The target was a KTSC domain-containing protein from unclassified Acidobacteriota.

Target sequence: MNLPIQYEGFVISGASRVYNFVVPDIHQGIRQFSVNIPSESFRSTHLKFQDGPAISYERVKQELTGELPAHAQLQIGDQDIAEYLERHYPRKHR

Starting nanobody, numbered sequentially along its chain: QVQLVESGGGSVQAGGSLRLSCAASGVGLNIVAMGWFRQAPGKQREFVAAIFWGSGNTYYADSVKGRFTITRDNAKNTMYLQMDSLKPEDTAVYYCNALRRDSANNRTSYWGQGTQVTVSS

Structure prediction before any mutation:
Amino acid sequence: MNLPIQYEGFVISGASRVYNFVVPDIHQGIRQFSVNIPSESFRSTHLKFQDGPAISYERVKQELTGELPAHAQLQIGDQDIAEYLERHYPRKHR
Amino acid sequence: QVQLVESGGGSVQAGGSLRLSCAASGVGLNIVAMGWFRQAPGKQREFVAAIFWGSGNTYYADSVKGRFTITRDNAKNTMYLQMDSLKPEDTAVYYCNALRRDSANNRTSYWGQGTQVTVSS
Repeated sequence: MNLPIQYEGFVISGASRVYNFVVPDIHQGIRQFSVNIPSESFRSTHLKFQDGPAISYERVKQELTGELPAHAQLQIGDQDIAEYLERHYPRKHR
Repeated sequence: QVQLVESGGGSVQAGGSLRLSCAASGVGLNIVAMGWFRQAPGKQREFVAAIFWGSGNTYYADSVKGRFTITRDNAKNTMYLQMDSLKPEDTAVYYCNALRRDSANNRTSYWGQGTQVTVSS
């Protein structure tokens, strides 16, 4: 079964952007996943605002393919950003 | 403290229509989303449709797109599923599910008891 991960936008909550997704779960019903990205991350790294939904989607997808139960409140940290940027903006000549 | 009551199930010939209702009741209802799941005998439960309570945004499983329509009535805390062009493959127990935000801002899902839909050839 191919369960949809539906992006529902973001909100600003304190010093963070919180990206929301709705995922139907056959056991736990409708769940909302929230992915927190500190606003500072968009200034201190090469992560762009337009990357917010994509890195967040990948984090939800990773959580859903991991050990159950999936956690609904997720964080994007420095390691997540570094891995995303390596996949999407690989360094040249280094 | 939150109860979900489904109604509207029944038997119908292929090509027919049914309308399911799910009424939510309880103190401090802060519904975030509601939706329908279904389970045929011997099969795993599967997602059918959902609606966000605030925005009214909807989404559907591929198997029901274009045939089923989910709507809501905020005043009655009730969700509806209009099922048109029914097929024998739609035969299942249909369960209402509601995602609620509690006072601690935690999100918890609640299930209804289910209502039988039978579509005969």

Every structure and binding outcome described here came from prediction, not from measurement.

## Round 1: position 33

The replacement Ala33→Tyr in the binder's CDR1 sent computed binding far below that of the starting design, the first baseline. Ala33 had rested against target Ile30, whereas the variant could not be placed on the target with confidence. A phenol ring probably needed more room than this methyl-sized contact offered.

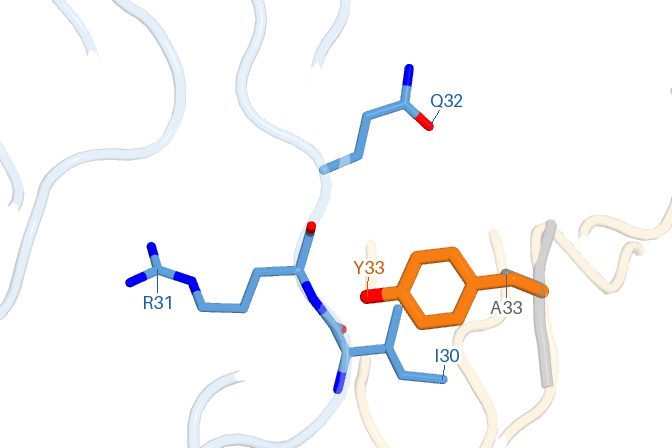
Ala33→Tyr is shown with the old side chain in gray, the new one in orange, and target Ile30, Arg31 and Gln32 in blue. The close-ups each come from a single predicted structure, whose polar contacts are dashed; a bond that most other predictions lack is treated as absent in the text.

## Round 2: positions 32, 52 and 109

Val32→Tyr/Phe52→Tyr/Ser109→Lys was predicted to bind far worse, with no reliable binding mode. Binder Val32 had only grazed target Gln32, but Phe52 in CDR2 had lain against target Glu8 and Val22, and Ser109 in CDR3 had hydrogen-bonded to the target backbone at Gln28 and Ile30. A long lysine would struggle to reproduce serine's short-range bonds, though any of the three replacements could have been responsible.

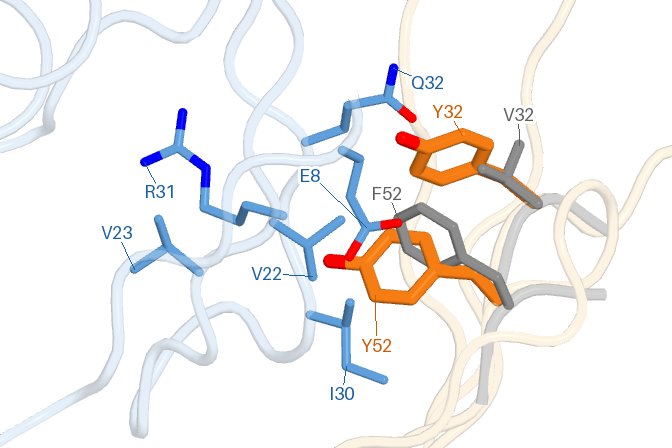
Phe52→Tyr and Val32→Tyr appear with target residues including Glu8, Val22 and Gln32.

## Round 3: positions 35, 97 and 99

Computed binding went down sharply with Gly35→Asp/Asn97→Met/Leu99→Asn. In CDR3, Asn97 had touched target Gly29 and bonded to the backbone of target Ile30, while Leu99 had covered target Ile30, Arg31 and Gln32. No dependable complex emerged, perhaps because the polar and nonpolar roles of these binder positions were reversed, or because Asp35 brought a charge near the target's hydrophobic Ile30.

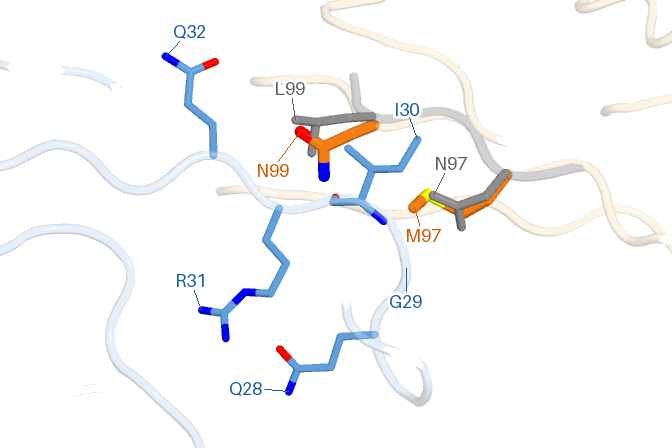
Leu99→Asn and Asn97→Met are drawn beside the target stretch from Gln28 to Gln32.

## Round 4: positions 35, 57 and 107

With Gly35→Pro/Asn57→Leu/Arg107→Asn, the nanobody was predicted to bind much worse, and its placement became uncertain. Binder Gly35 and Asn57 had merely brushed target Ile30 and Glu8, respectively, while Arg107 had leaned on target Gln32. Proline restricts the backbone and lacks an amide hydrogen, so it may have distorted the binder, but its effect was not isolated.

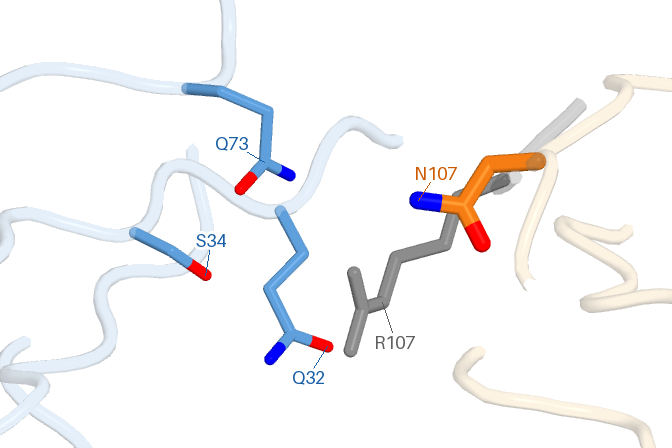
Arg107→Asn is shown near target Gln32, Ser34 and Gln73.

## Round 5: position 107

The replacement Arg107→Ala in CDR3 sent computed binding far up, and this variant became the baseline. Alanine still touched target Gln32, but the binder settled into a different position. Its Leu99 reached target Val22, its Arg101 hydrogen-bonded to target Gln32, and its Asn105 met target Val11. Binder Phe37 gave up packing against target Pro24, as did Asn97 against target Gly29. Removing a long, positively charged side chain apparently let the rest of CDR3 fit better.

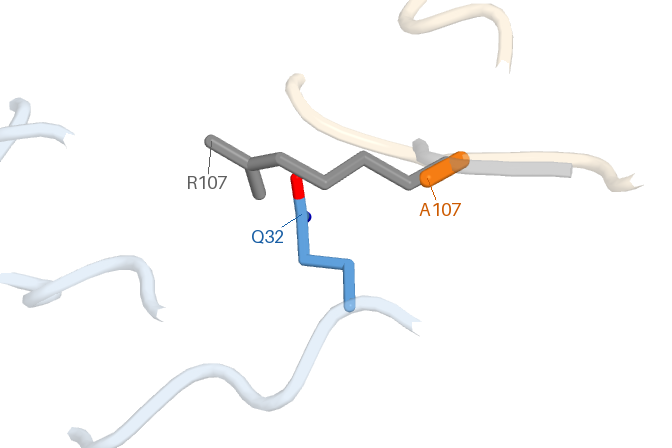
Arg107→Ala is drawn next to target Gln32.

## Round 6: positions 35, 52 and 105

Gly35→Leu/Phe52→Asn/Asn105→His was predicted to bind far worse than the Ala107 baseline. Binder Phe52 had spanned target Gln6, Val22 and Pro24. Binder Asn105 had touched target Val11 and hydrogen-bonded to target Asn20 and, through its own backbone, Gln32. The variant had no trustworthy placement, which could have reflected disruption of either group of contacts or crowding by Leu35 near target Ile30.

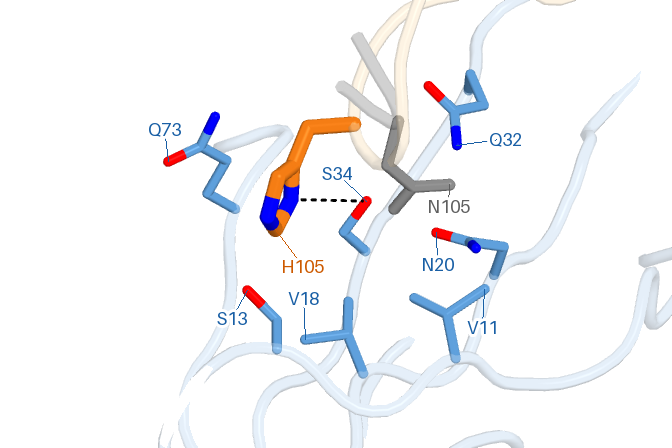
Asn105→His appears among target residues including Val11, Asn20 and Gln32.

## Round 7: position 101

Computed binding went down with Arg101→His in CDR3. Arginine had hydrogen-bonded to target Gln32, which the shorter histidine scarcely reached. Binder Asn105 also lost its hold on target Val11 and Asn20, although Ser109 regained a bond to the backbone of target Ile30. Arginine's reach therefore seemed to help position the neighbouring part of the loop.

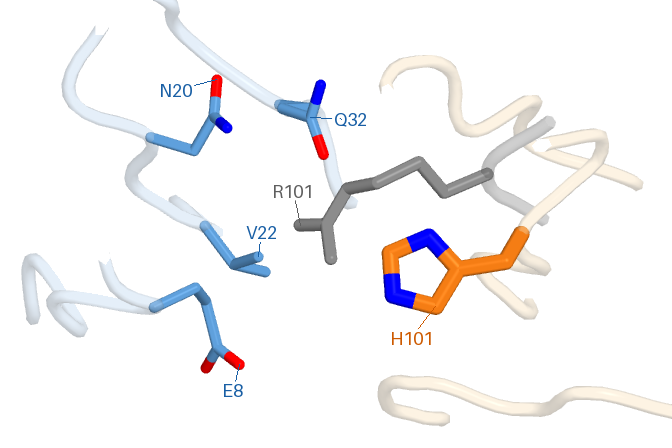
Arg101→His is shown with target Glu8, Asn20, Val22 and Gln32.

## Round 8: position 99

The Leu99→Tyr variant was predicted to bind much worse. Leucine had fitted among target Val22, Ile30 and Gln32, whereas tyrosine traded Val22 for target Arg31 and the binder shifted. New contacts formed, including binder Phe37 with target Asp25, but binder Ala33, Phe52 and Tyr59 parted from target Ile30, Gln6 and Pro4, respectively. The ring could probably be accommodated only at the expense of packing elsewhere.

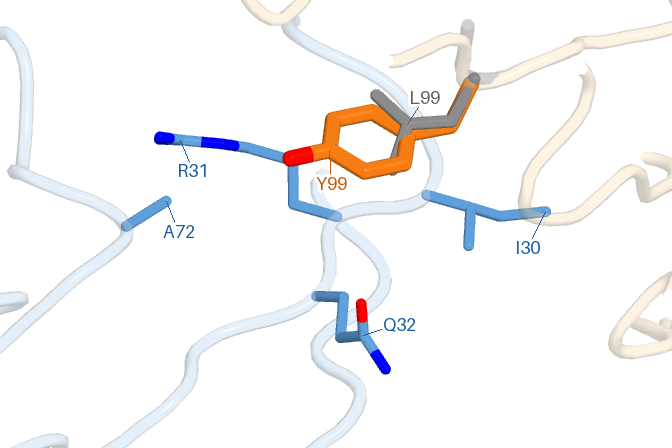
Leu99→Tyr is drawn with target Ile30, Arg31, Gln32 and Ala72.

## Round 9: position 33

Ala33→Phe brought computed binding down steeply. The small CDR1 contact with target Ile30 gave way to a complex that could not be modelled reliably. Since phenylalanine fared like tyrosine in round 1, the likely difficulty was the bulk of the ring rather than the hydroxyl. Even a hydrophobic side chain facing a hydrophobic partner needs space to fit.

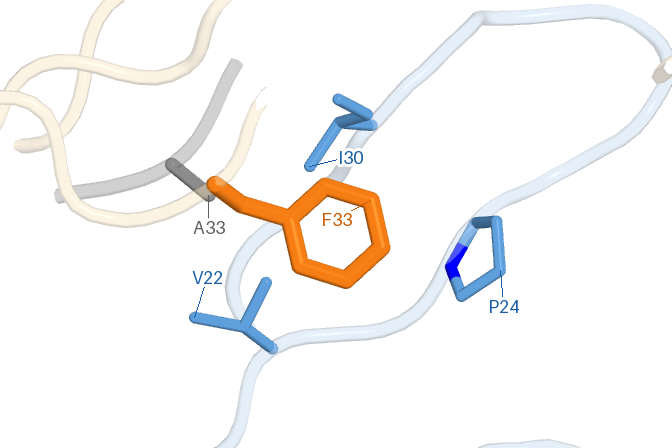
Ala33→Phe appears beside target Val22, Pro24 and Ile30.

## Round 10: positions 35, 52 and 101

The combination Gly35→Tyr/Phe52→Glu/Arg101→Lys was predicted to bind far worse and found no convincing position on the target. It put a carboxylate where the binder's ring had covered target Gln6, Val22 and Pro24, added bulk near target Ile30, and altered the side chain that had bonded to target Gln32. Each was a plausible cost, and they could not be separated.

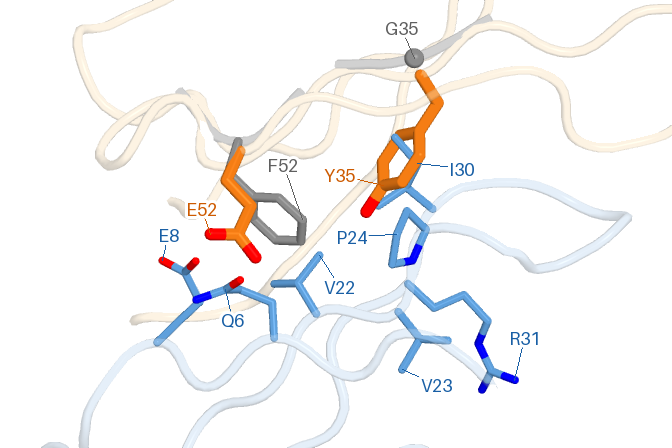
Phe52→Glu and Gly35→Tyr are shown with target residues including Gln6, Val22, Pro24 and Ile30.

## Round 11: positions 59, 97 and 109

After Tyr59→Leu/Asn97→Tyr/Ser109→Leu, computed binding went far down. In the baseline, Tyr59 of CDR2 had rested on target Pro4, Asn97 had bonded to the backbone of target Ile30, and Ser109 had lightly touched that same residue. Larger side chains at 97 and 109 may have obstructed this close approach, though the variant's placement was too uncertain to tell.

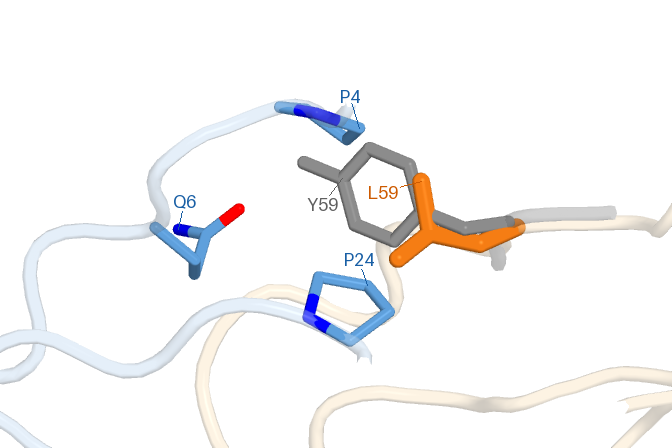
Tyr59→Leu is drawn near target Pro4, Gln6 and Pro24.

## Round 12: position 101

With Arg101→Leu, the binder was predicted to bind much worse. Leucine's side chain could not hydrogen-bond to target Gln32 and hardly touched it. Binder Asn105 lost its contact with target Val11 and its bonds to both Asn20 and Gln32. The disruption went further than with histidine, suggesting that polarity as well as length mattered at 101.

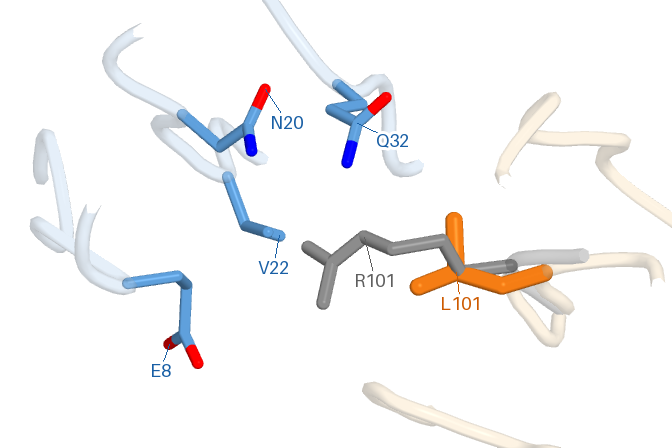
Arg101→Leu appears with target Glu8, Asn20, Val22 and Gln32.

## Round 13: positions 59, 99 and 101

Tyr59→Ile/Leu99→Tyr/Arg101→Asn took computed binding down. The binder moved, its Ile59 meeting target Gln6 instead of Pro4, and its Tyr99 leaving target Val22 while bonding to the backbone of target Gln32. Binder Asn101 had no lasting contact, and Asn105 let go of target Val11 and Asn20. The drop was smaller than with Leu99→Tyr alone, perhaps cushioned by new contacts such as binder Phe47 with target Leu3.

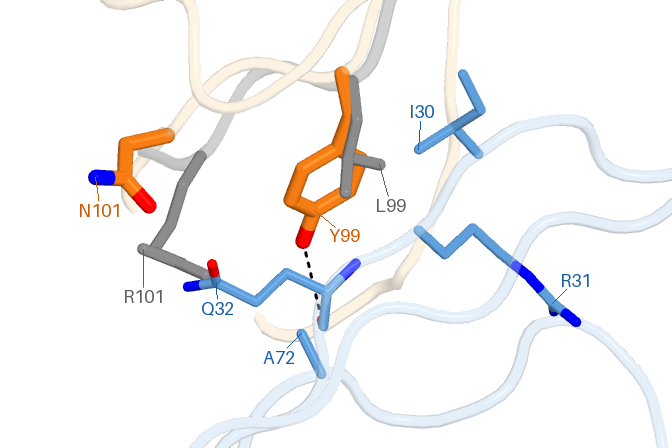
Leu99→Tyr and Arg101→Asn are shown with target Ile30, Arg31, Gln32 and Ala72.

## Round 14: positions 52, 57 and 97

A binder carrying Phe52→Arg/Asn57→Gln/Asn97→Tyr was predicted to bind far worse, without a well-defined complex. Its Arg52 introduced a charge where phenylalanine had covered the nonpolar target Val22 and Pro24. Binder Asn57 and Asn97 had hydrogen-bonded to target Gln6 and the Ile30 backbone, respectively. Such bonds depend on precise spacing, so the longer side chains may also have contributed.

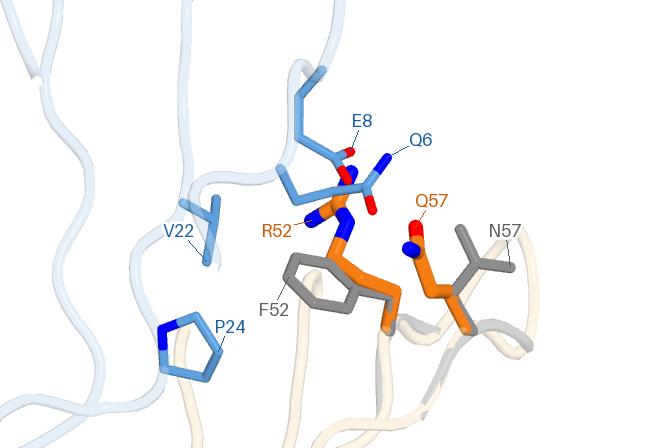
Phe52→Arg and Asn57→Gln are drawn beside target Gln6, Glu8, Val22 and Pro24.

## Round 15: position 99

Computed binding went down heavily with Leu99→Glu. Glutamate lay against target Arg31 and bonded to the backbone of target Gln32, but abandoned leucine's packing with target Val22 and Ile30. As the binder shifted, its Tyr59 left target Pro4 and its Arg101 lost the bond to target Gln32. A new polar contact apparently could not make up for the lost hydrophobic fit.

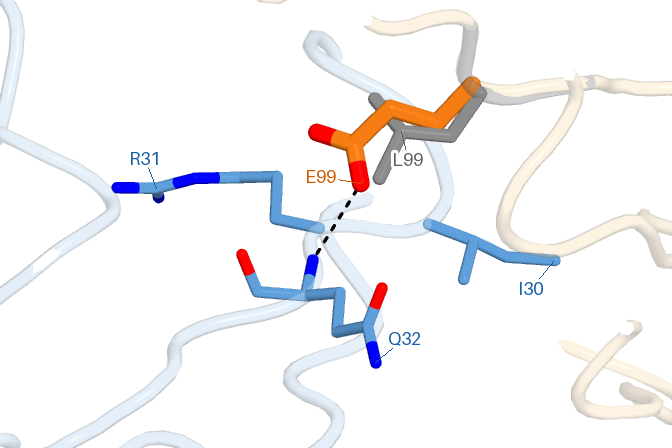
Leu99→Glu appears alongside target Ile30, Arg31 and Gln32.

## Round 16: positions 52, 59 and 105

Phe52→Asn/Tyr59→Lys/Asn105→Asp was predicted to bind worse. Binder Asn52 exchanged broad aromatic packing for a hydrogen bond to target Glu8, while Lys59 stayed on target Pro4. Binder Asp105 made backbone bonds to target Ser34 and Gln73 in place of the contacts with Val11, Asn20 and Gln32. Lost packing plausibly explained the decline. The complex remained defined, hinting that Phe52→Asn was not the sole cause of the larger drop in round 6.

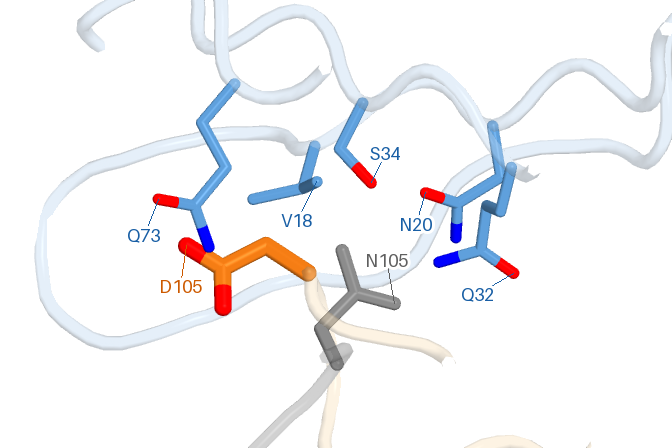
Asn105→Asp is shown with target Val18, Asn20, Gln32, Ser34 and Gln73.

## Round 17: position 97

The replacement Asn97→Thr moved computed binding down. Threonine pressed against target Ile30 but did not keep asparagine's hydrogen bond to its backbone, probably because the hydroxyl had too short a reach. Binder Ser109 picked up a bond to that backbone and Phe37 met target Asp25, yet these gains did not offset the loss.

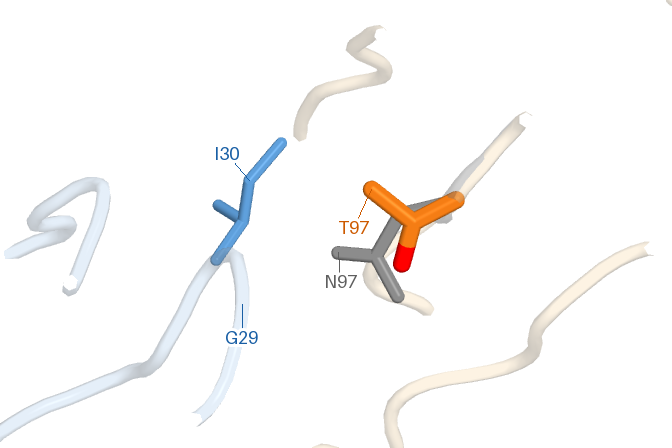
Asn97→Thr is drawn next to target Gly29 and Ile30.

## Round 18: positions 99, 107 and 108

Leu99→Ile/Ala107→Tyr/Thr108→Ser was predicted to bind better and became the baseline. Binder Ile99 lay along target Ile30, Arg31 and Gln32, leaving Val22, while Tyr107 extended alanine's contact with target Gln32 to Asn20 and Val22. Position 108 had no consistent contact before or after.

Elsewhere, binder Val32 met target Val22, and framework Phe47 gained contact with target Met1 and a backbone-to-backbone bond with target Ile26. Binder Arg101 lost its bond to target Gln32, and Asn105 its bonds to target Asn20 and Gln32. Broader packing may have outweighed those losses, but no single replacement could be credited.

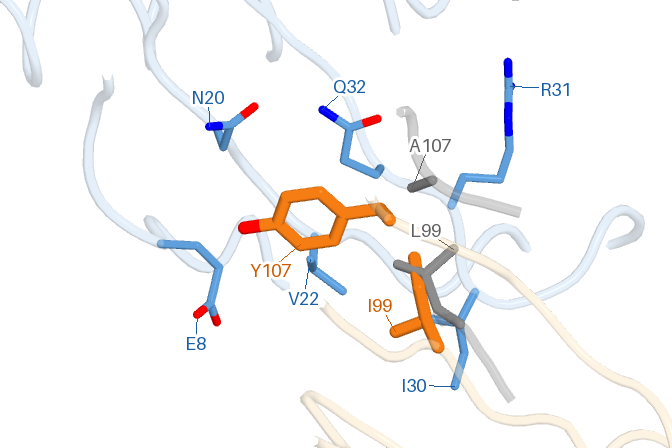
Leu99→Ile and Ala107→Tyr appear with target residues including Asn20, Val22, Ile30 and Gln32.

## What the predictions favored

The best design overall differed from the start by Leu99→Ile/Arg107→Tyr/Thr108→Ser. It was predicted to bind far better than the starting nanobody, with a confidently modelled interface.

Final sequence: QVQLVESGGGSVQAGGSLRLSCAASGVGLNIVAMGWFRQAPGKQREFVAAIFWGSGNTYYADSVKGRFTITRDNAKNTMYLQMDSLKPEDTAVYYCNAIRRDSANNYSSYWGQGTQVTVSS

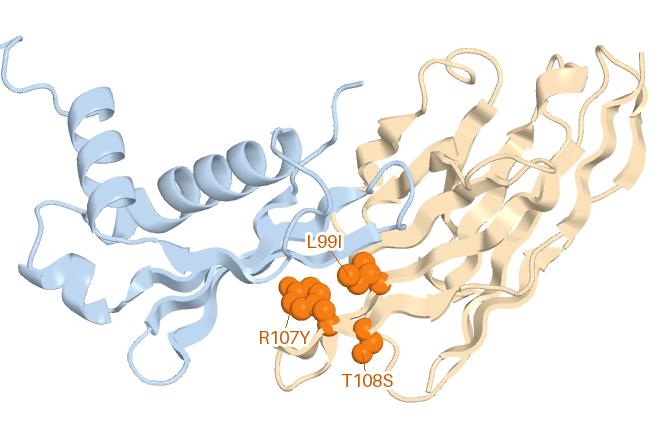
The final complex is shown with the target in pale blue, the binder in pale orange, and the side chains that differ from the start as orange spheres.

The predictions favored nonpolar cover for target Val22, Pro24 and Ile30. On the binder, this meant phenylalanine at 52, leucine or isoleucine at 99 and a small alanine at 33. Framework Phe37, Phe47 and Trp111 also carried the interface but were never varied, and Tyr59, resting on target Pro4, was never varied alone.

Among the binder's polar positions, they favored asparagine at 97 to reach the backbone of target Ile30, and arginine at 101, which ended in a salt bridge with target Glu8. At 107, alanine was clearly preferred to arginine, and tyrosine suited the final combination, so charge or shape probably mattered there more than size.

They disfavored aromatic rings at binder position 33, tyrosine or glutamate at 99, threonine at 97, and histidine or leucine at 101. Every variant that replaced binder Gly35, Phe52, Asn57, Asn105 or Ser109 was also predicted to bind worse, although those replacements always came with others, making the case for keeping each of these residues less certain.